Engineer: The target is a four-helix bundle copper-binding protein from Moraxellaceae.

Target sequence: MMTNLSDCAKACIECSTACTTCAYTCLKEDVQMMRQCIQNCLECSELCKLCAAFDQHQSALRPDLCALCASACERCYVECSQHQHEHCQICTQACQQCAQACRKMAA

Starting nanobody, numbered sequentially along the chain: QVQLVESGGGLVQPGGSLRLSCAASGFTLSSNVMSWVRQAPGEGFEWVSSIFIKGKTNDGDSAKGRFTTSRDDAKNTLYLQMSNLQPEDTGVYYCATGPALVGYFESASWGQGTQVTVSS

Analyst: All structures and binding effects here are predictions from computer-modelled interfaces, not measurements.

Engineer: What does S50D/S107N do to the starting nanobody?

Analyst: Predicted affinity decreases. S50, in CDR2, hydrogen-bonds to the target's Q96, while S107, in CDR3, makes no lasting contact. The variant has no reliably modelled binding mode. A larger, charged aspartate may fit poorly in the serine's place, but the two mutations aren't separated.

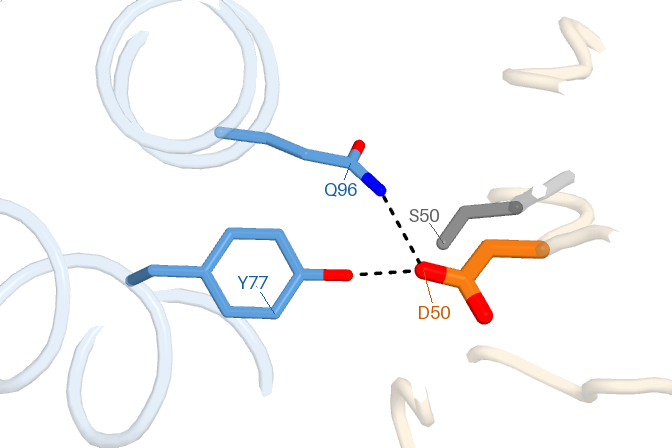
Close-up of S50D near target Y77 and Q96, with the old side chain gray, the new one orange and target residues blue. Only one of the repeated predictions is pictured each time, with dashes for its possible hydrogen bonds; the text counts only contacts that most of the models share.

Engineer: And F52Y on the starting design?

Analyst: It is predicted to bind worse. The CDR2 phenylalanine rests against the target's T92 and Q93, and with tyrosine the placement becomes uncertain. The only addition is a hydroxyl, so the ring's tip may have little room for a polar group.

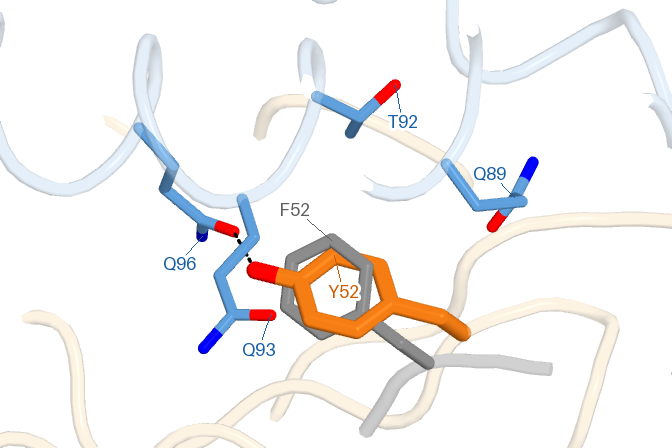
Close-up of F52Y with target Q89, T92, Q93 and Q96.

Engineer: How about S50G/P99F?

Analyst: Predicted affinity is lower, so the starting design remains the template. Glycine lacks the hydroxyl that bonds to target Q96, and phenylalanine replaces a compact CDR3 proline lying against target Y77 and S81. No dependable complex emerges, and either mutation could be responsible.

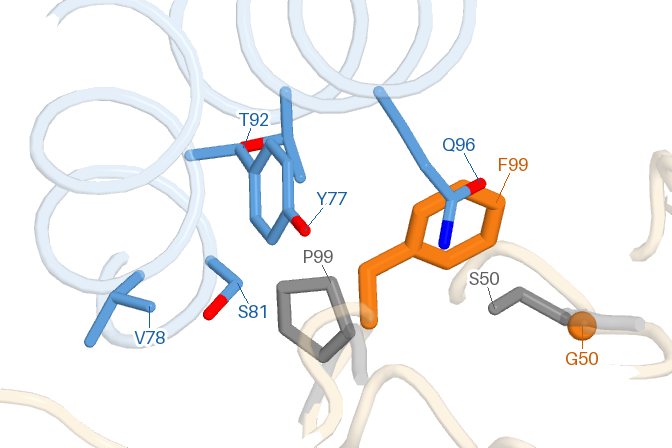
Close-up of S50G/P99F laid onto the earlier pose, with target Y77, V78, S81, T92 and Q96.

Engineer: What happens with I53R/V102T?

Analyst: Predicted affinity increases greatly, and this variant becomes the template. In CDR2, I53 lies against the target's Q84 and Q89. Arginine keeps the Q84 contact and adds a hydrogen bond to the backbone of target S81, plausibly because its long chain can deliver a donor to the end of that helix. In CDR3, threonine gives up valine's contact with target E74.

Elsewhere, the binder's framework W47 gains contact with Q97 and a backbone hydrogen bond to Q100, and its F52 reaches Q89, while its N58 loses one hydrogen bond to Q93. The arginine is a tempting explanation, but the gain belongs to the pair.

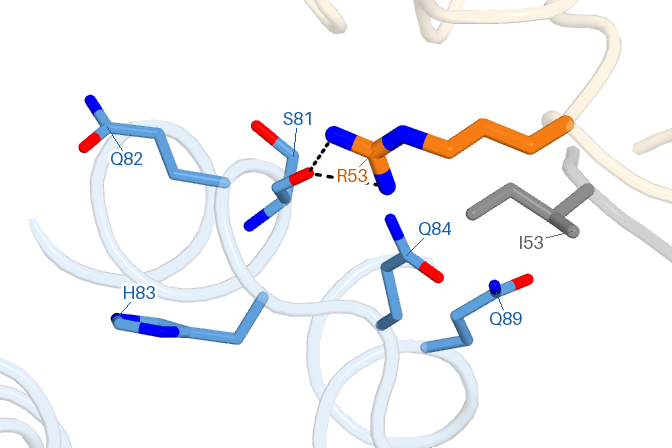
Close-up of I53R with target S81, Q82, H83, Q84 and Q89.

Engineer: On that template, what does P99W/Y104R give?

Analyst: A large drop in predicted affinity. The template's P99 sits against target Y77 and S81, and its backbone hydrogen-bonds to target Q96. Y104, also in CDR3, only grazes target S71. The variant can't be placed with confidence. Tryptophan may be too bulky here, though the arginine could contribute.

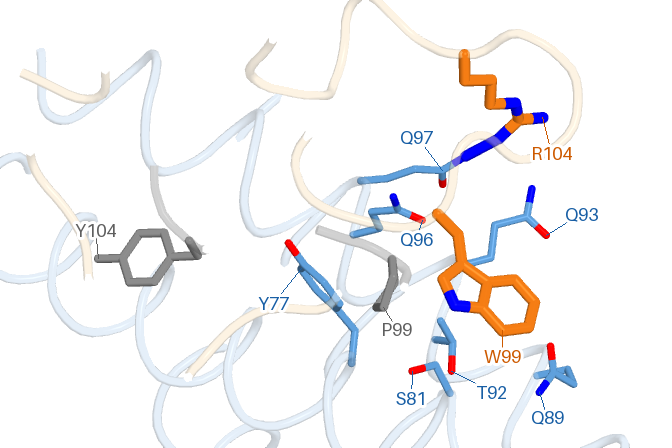
Close-up of P99W/Y104R with target Y77, S81, Q89, T92, Q93, Q96 and Q97.

Engineer: And P99K alone?

Analyst: It is predicted to be strongly deleterious, again without a trustworthy binding mode. Proline's ring restrains the backbone and offers a small nonpolar surface to target Y77 and S81. A flexible, charged lysine probably replaces neither function well.

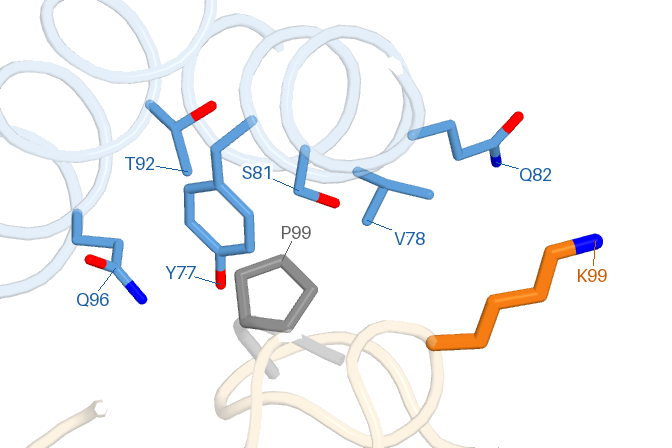
Close-up of P99K laid onto the earlier pose, with target Y77, V78, S81, Q82, T92 and Q96.

Engineer: What about R53H/P99K?

Analyst: This is predicted to bind worse than the template. The shorter histidine still touches target Q84 but loses the bond to the S81 backbone. Lysine meets target V78 instead of making proline's contacts, and the binder's V33 settles against S81. The decline is milder than with P99K alone, for reasons these contacts leave unclear.

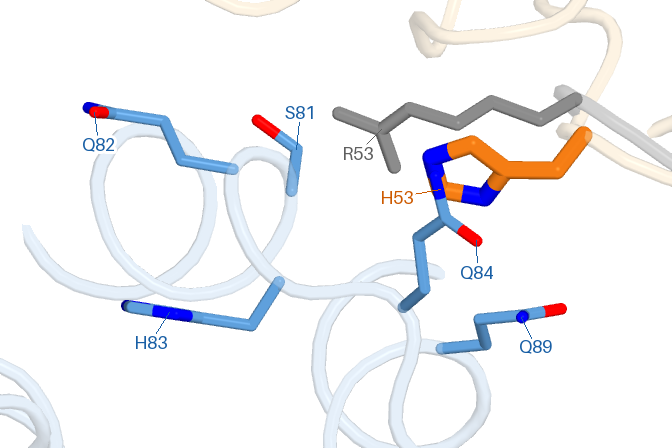
Close-up of R53H with target S81, Q82, H83, Q84 and Q89.

Engineer: How does P99V compare?

Analyst: Predicted affinity is much lower. Proline's contacts with target Y77, S81 and Q96 give way to an uncertain placement. Valine is nonpolar and similar in size, which suggests that the ring's shape or its hold on the loop matters beyond hydrophobicity.

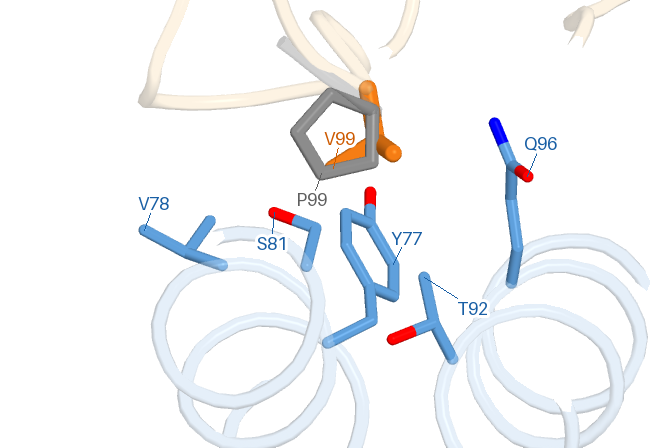
Close-up of P99V with target Y77, V78, S81, T92 and Q96.

Engineer: What is the effect of F52Y/Y104H?

Analyst: Predicted affinity decreases. Y52 stays against target T92 and Q93, loses Q89 and forms a hydrogen bond to Q96. Meanwhile the binder's N58 and P99 both lose their bonds to Q96, so the tyrosine may be displacing existing partners. H104 loses the faint contact with target S71, and the binder's A100 gains a backbone bond to Y77. The extra bonds evidently don't compensate.

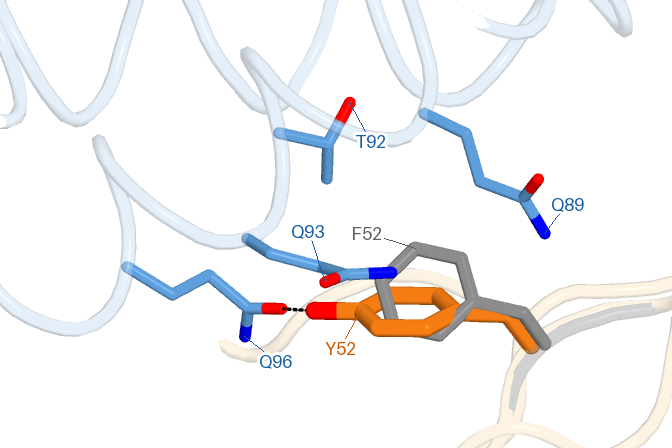
Close-up of F52Y with target Q89, T92, Q93 and Q96.

Engineer: And P99D?

Analyst: The variant is predicted to bind far worse. It docks differently, with the aspartate making no consistent target contact. A charged carboxylate is presumably a poor substitute for a nonpolar ring beside target Y77, and it also frees the backbone.

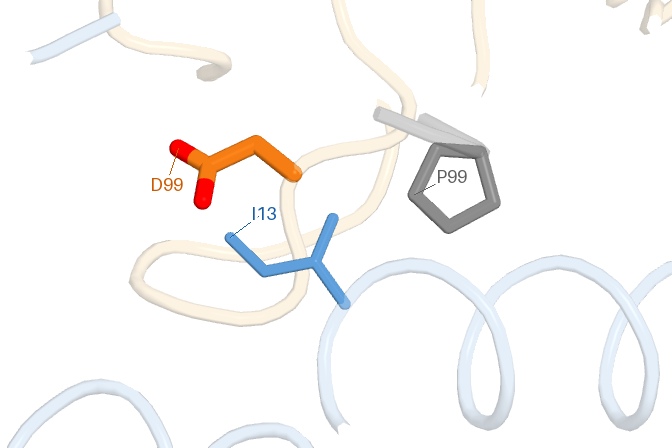
Close-up of P99D near target I13, with the earlier binder laid onto the new pose.

Engineer: What does R53Y do?

Analyst: It is predicted to be deleterious. The binder shifts, and tyrosine trades arginine's contacts with target S81 and Q84 for packing against E86 and Q89, plus a backbone bond to Q89. The binder's K54 gains a salt bridge with E86, and its T57 and N58 gain bonds to Q93. However, W47 loses its Q97 contact and Q100 bond, and F52 loses Q89. This single mutation supports a preference for arginine, perhaps because it holds a better overall alignment.

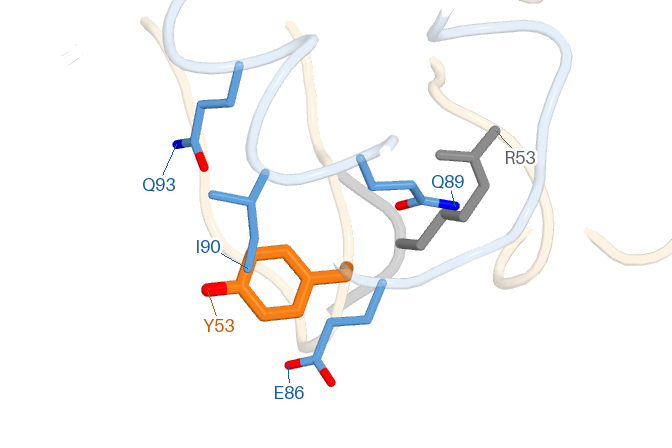
Close-up of R53Y with target E86, Q89, I90 and Q93, the earlier binder laid onto the new pose.

Engineer: How does F105S fare?

Analyst: Predicted affinity is higher, and the mutation joins I53R/V102T in the template. Neither phenylalanine nor serine at this CDR3 position makes sustained contact with the target, so direct contacts don't explain the gain. Removing a bulky ring might let the loop settle differently, but that is conjecture.

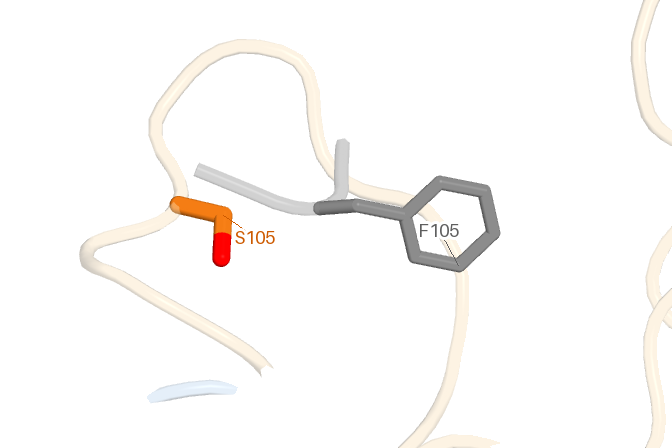
Close-up of F105S, with the earlier binder laid onto the new pose and no target residue near enough to draw.

Engineer: From there, what about D59S?

Analyst: Predicted affinity falls sharply. This CDR2 position bonds to target Q97 through its backbone, and serine keeps that bond. The binder's Y104 loses contact with target R75, while its A100 gains a backbone bond to Y77. Those changes hardly account for so large a loss. The aspartate may help shape the binder itself.

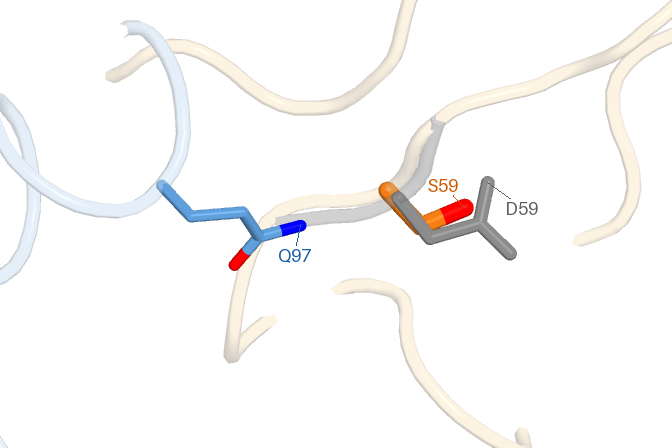
Close-up of D59S with target Q97.

Engineer: And E106Y?

Analyst: It is predicted to bind much worse. E106, in CDR3, has no persistent target contact, yet with tyrosine no convincing complex forms in the prediction. Swapping a charge for an aromatic ring could alter the loop, though the contacts offer no explanation.

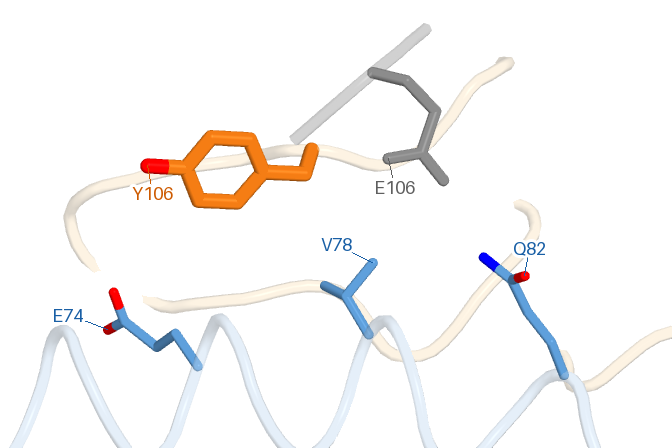
Close-up of E106Y laid onto the earlier pose, with target E74, V78 and Q82.

Engineer: What comes of V33P/K56I?

Analyst: Predicted affinity decreases steeply, and the binding mode becomes uncertain. V33, in CDR1, only brushes target S81. K56, in CDR2, lies along target Q93 and hydrogen-bonds to it. Isoleucine's side chain cannot make that bond, and proline could distort CDR1, so either may contribute.

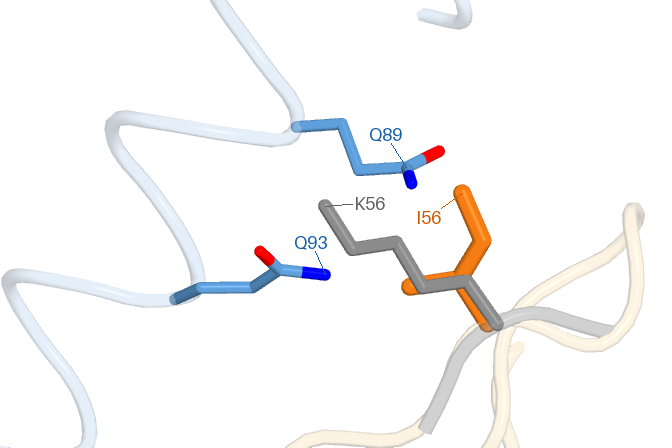
Close-up of K56I laid onto the earlier pose, with target Q89 and Q93.

Engineer: What about F52Y/R53L?

Analyst: The pair is predicted to be highly deleterious. Y52 again loses target Q89 and bonds to Q96, while the binder's N58 loses its own bond to Q96. Leucine keeps contact with target Q84 but has no side-chain donor for the S81 backbone. The binder's W47 also loses its bond to Q100, and P99 leaves V78. New contacts from the binder's D61 to Q100 and P99 to Q96 apparently don't make up the difference.

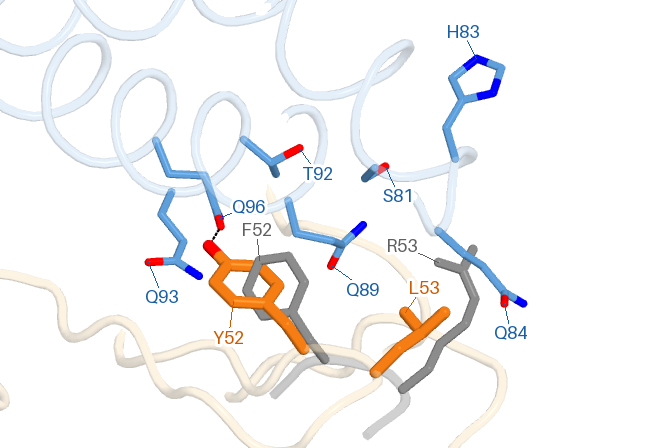
Close-up of F52Y/R53L with target S81, H83, Q84, Q89, T92, Q93 and Q96.

Engineer: And S50H?

Analyst: Predicted affinity is far lower. Serine bonds to target Q96, whereas the histidine variant has no reliable placement. Histidine can hydrogen-bond too, so its bulk or geometry is the likelier problem.

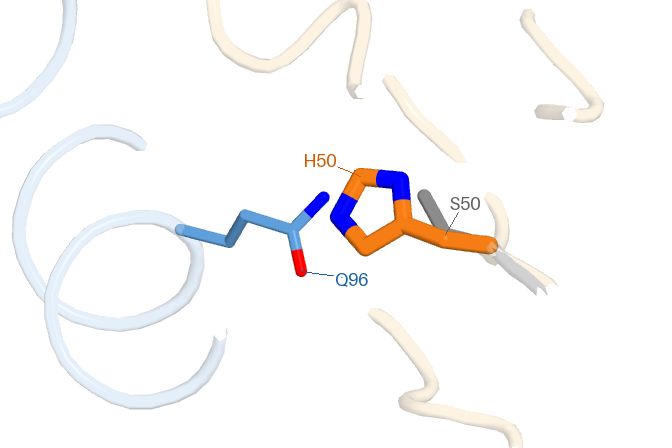
Close-up of S50H laid onto the earlier pose, with target Q96.

Engineer: Which design comes out best overall?

Analyst: The one carrying I53R/V102T/F105S. It is predicted to bind far better than the start, with a confidently modelled interface.

Its sequence: QVQLVESGGGLVQPGGSLRLSCAASGFTLSSNVMSWVRQAPGEGFEWVSSIFRKGKTNDGDSAKGRFTTSRDDAKNTLYLQMSNLQPEDTGVYYCATGPALTGYSESASWGQGTQVTVSS

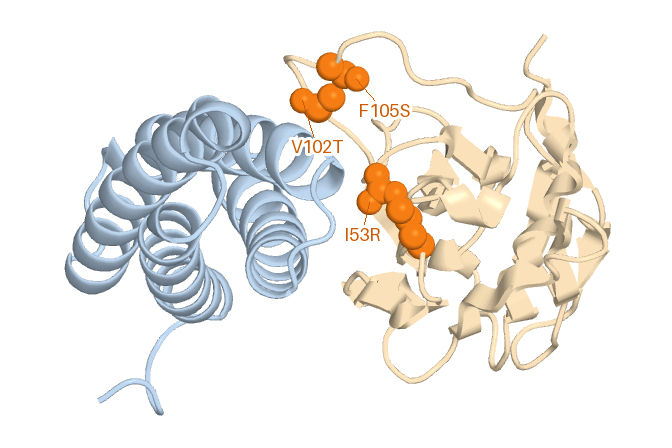
The whole final complex, with the target pale blue, the binder pale orange and side chains that differ from the start as orange spheres.

Engineer: So what does this target want from a binder?

Analyst: The predictions favor hydrogen-bonding partners for its glutamine-rich helix. The binder's S50, K56, N58, D59 backbone and K64 share target Q93, Q96 and Q97. Framework W47 lies across Q96, Q97 and Q100, and D61 forms a salt bridge with target K104. On the neighboring helix, the binder's P99 covers Y77, V78 and S81, the L101 backbone bonds to Y77, T102 now touches V78, and Y104 meets S71 and R75.

At the binder positions explored, the predictions favor a small hydroxyl at 50, an aromatic ring without a hydroxyl at 52, arginine at 53 to reach the target's S81 backbone, and proline at 99. They also prefer aspartate at 59, serine at 105 and glutamate at 106 over the alternatives tried, although those side chains make no evident target contact. They argue against bulk at 50, replacing the proline at 99, and adding a hydrogen bond to target Q96 at the expense of the partners it already has.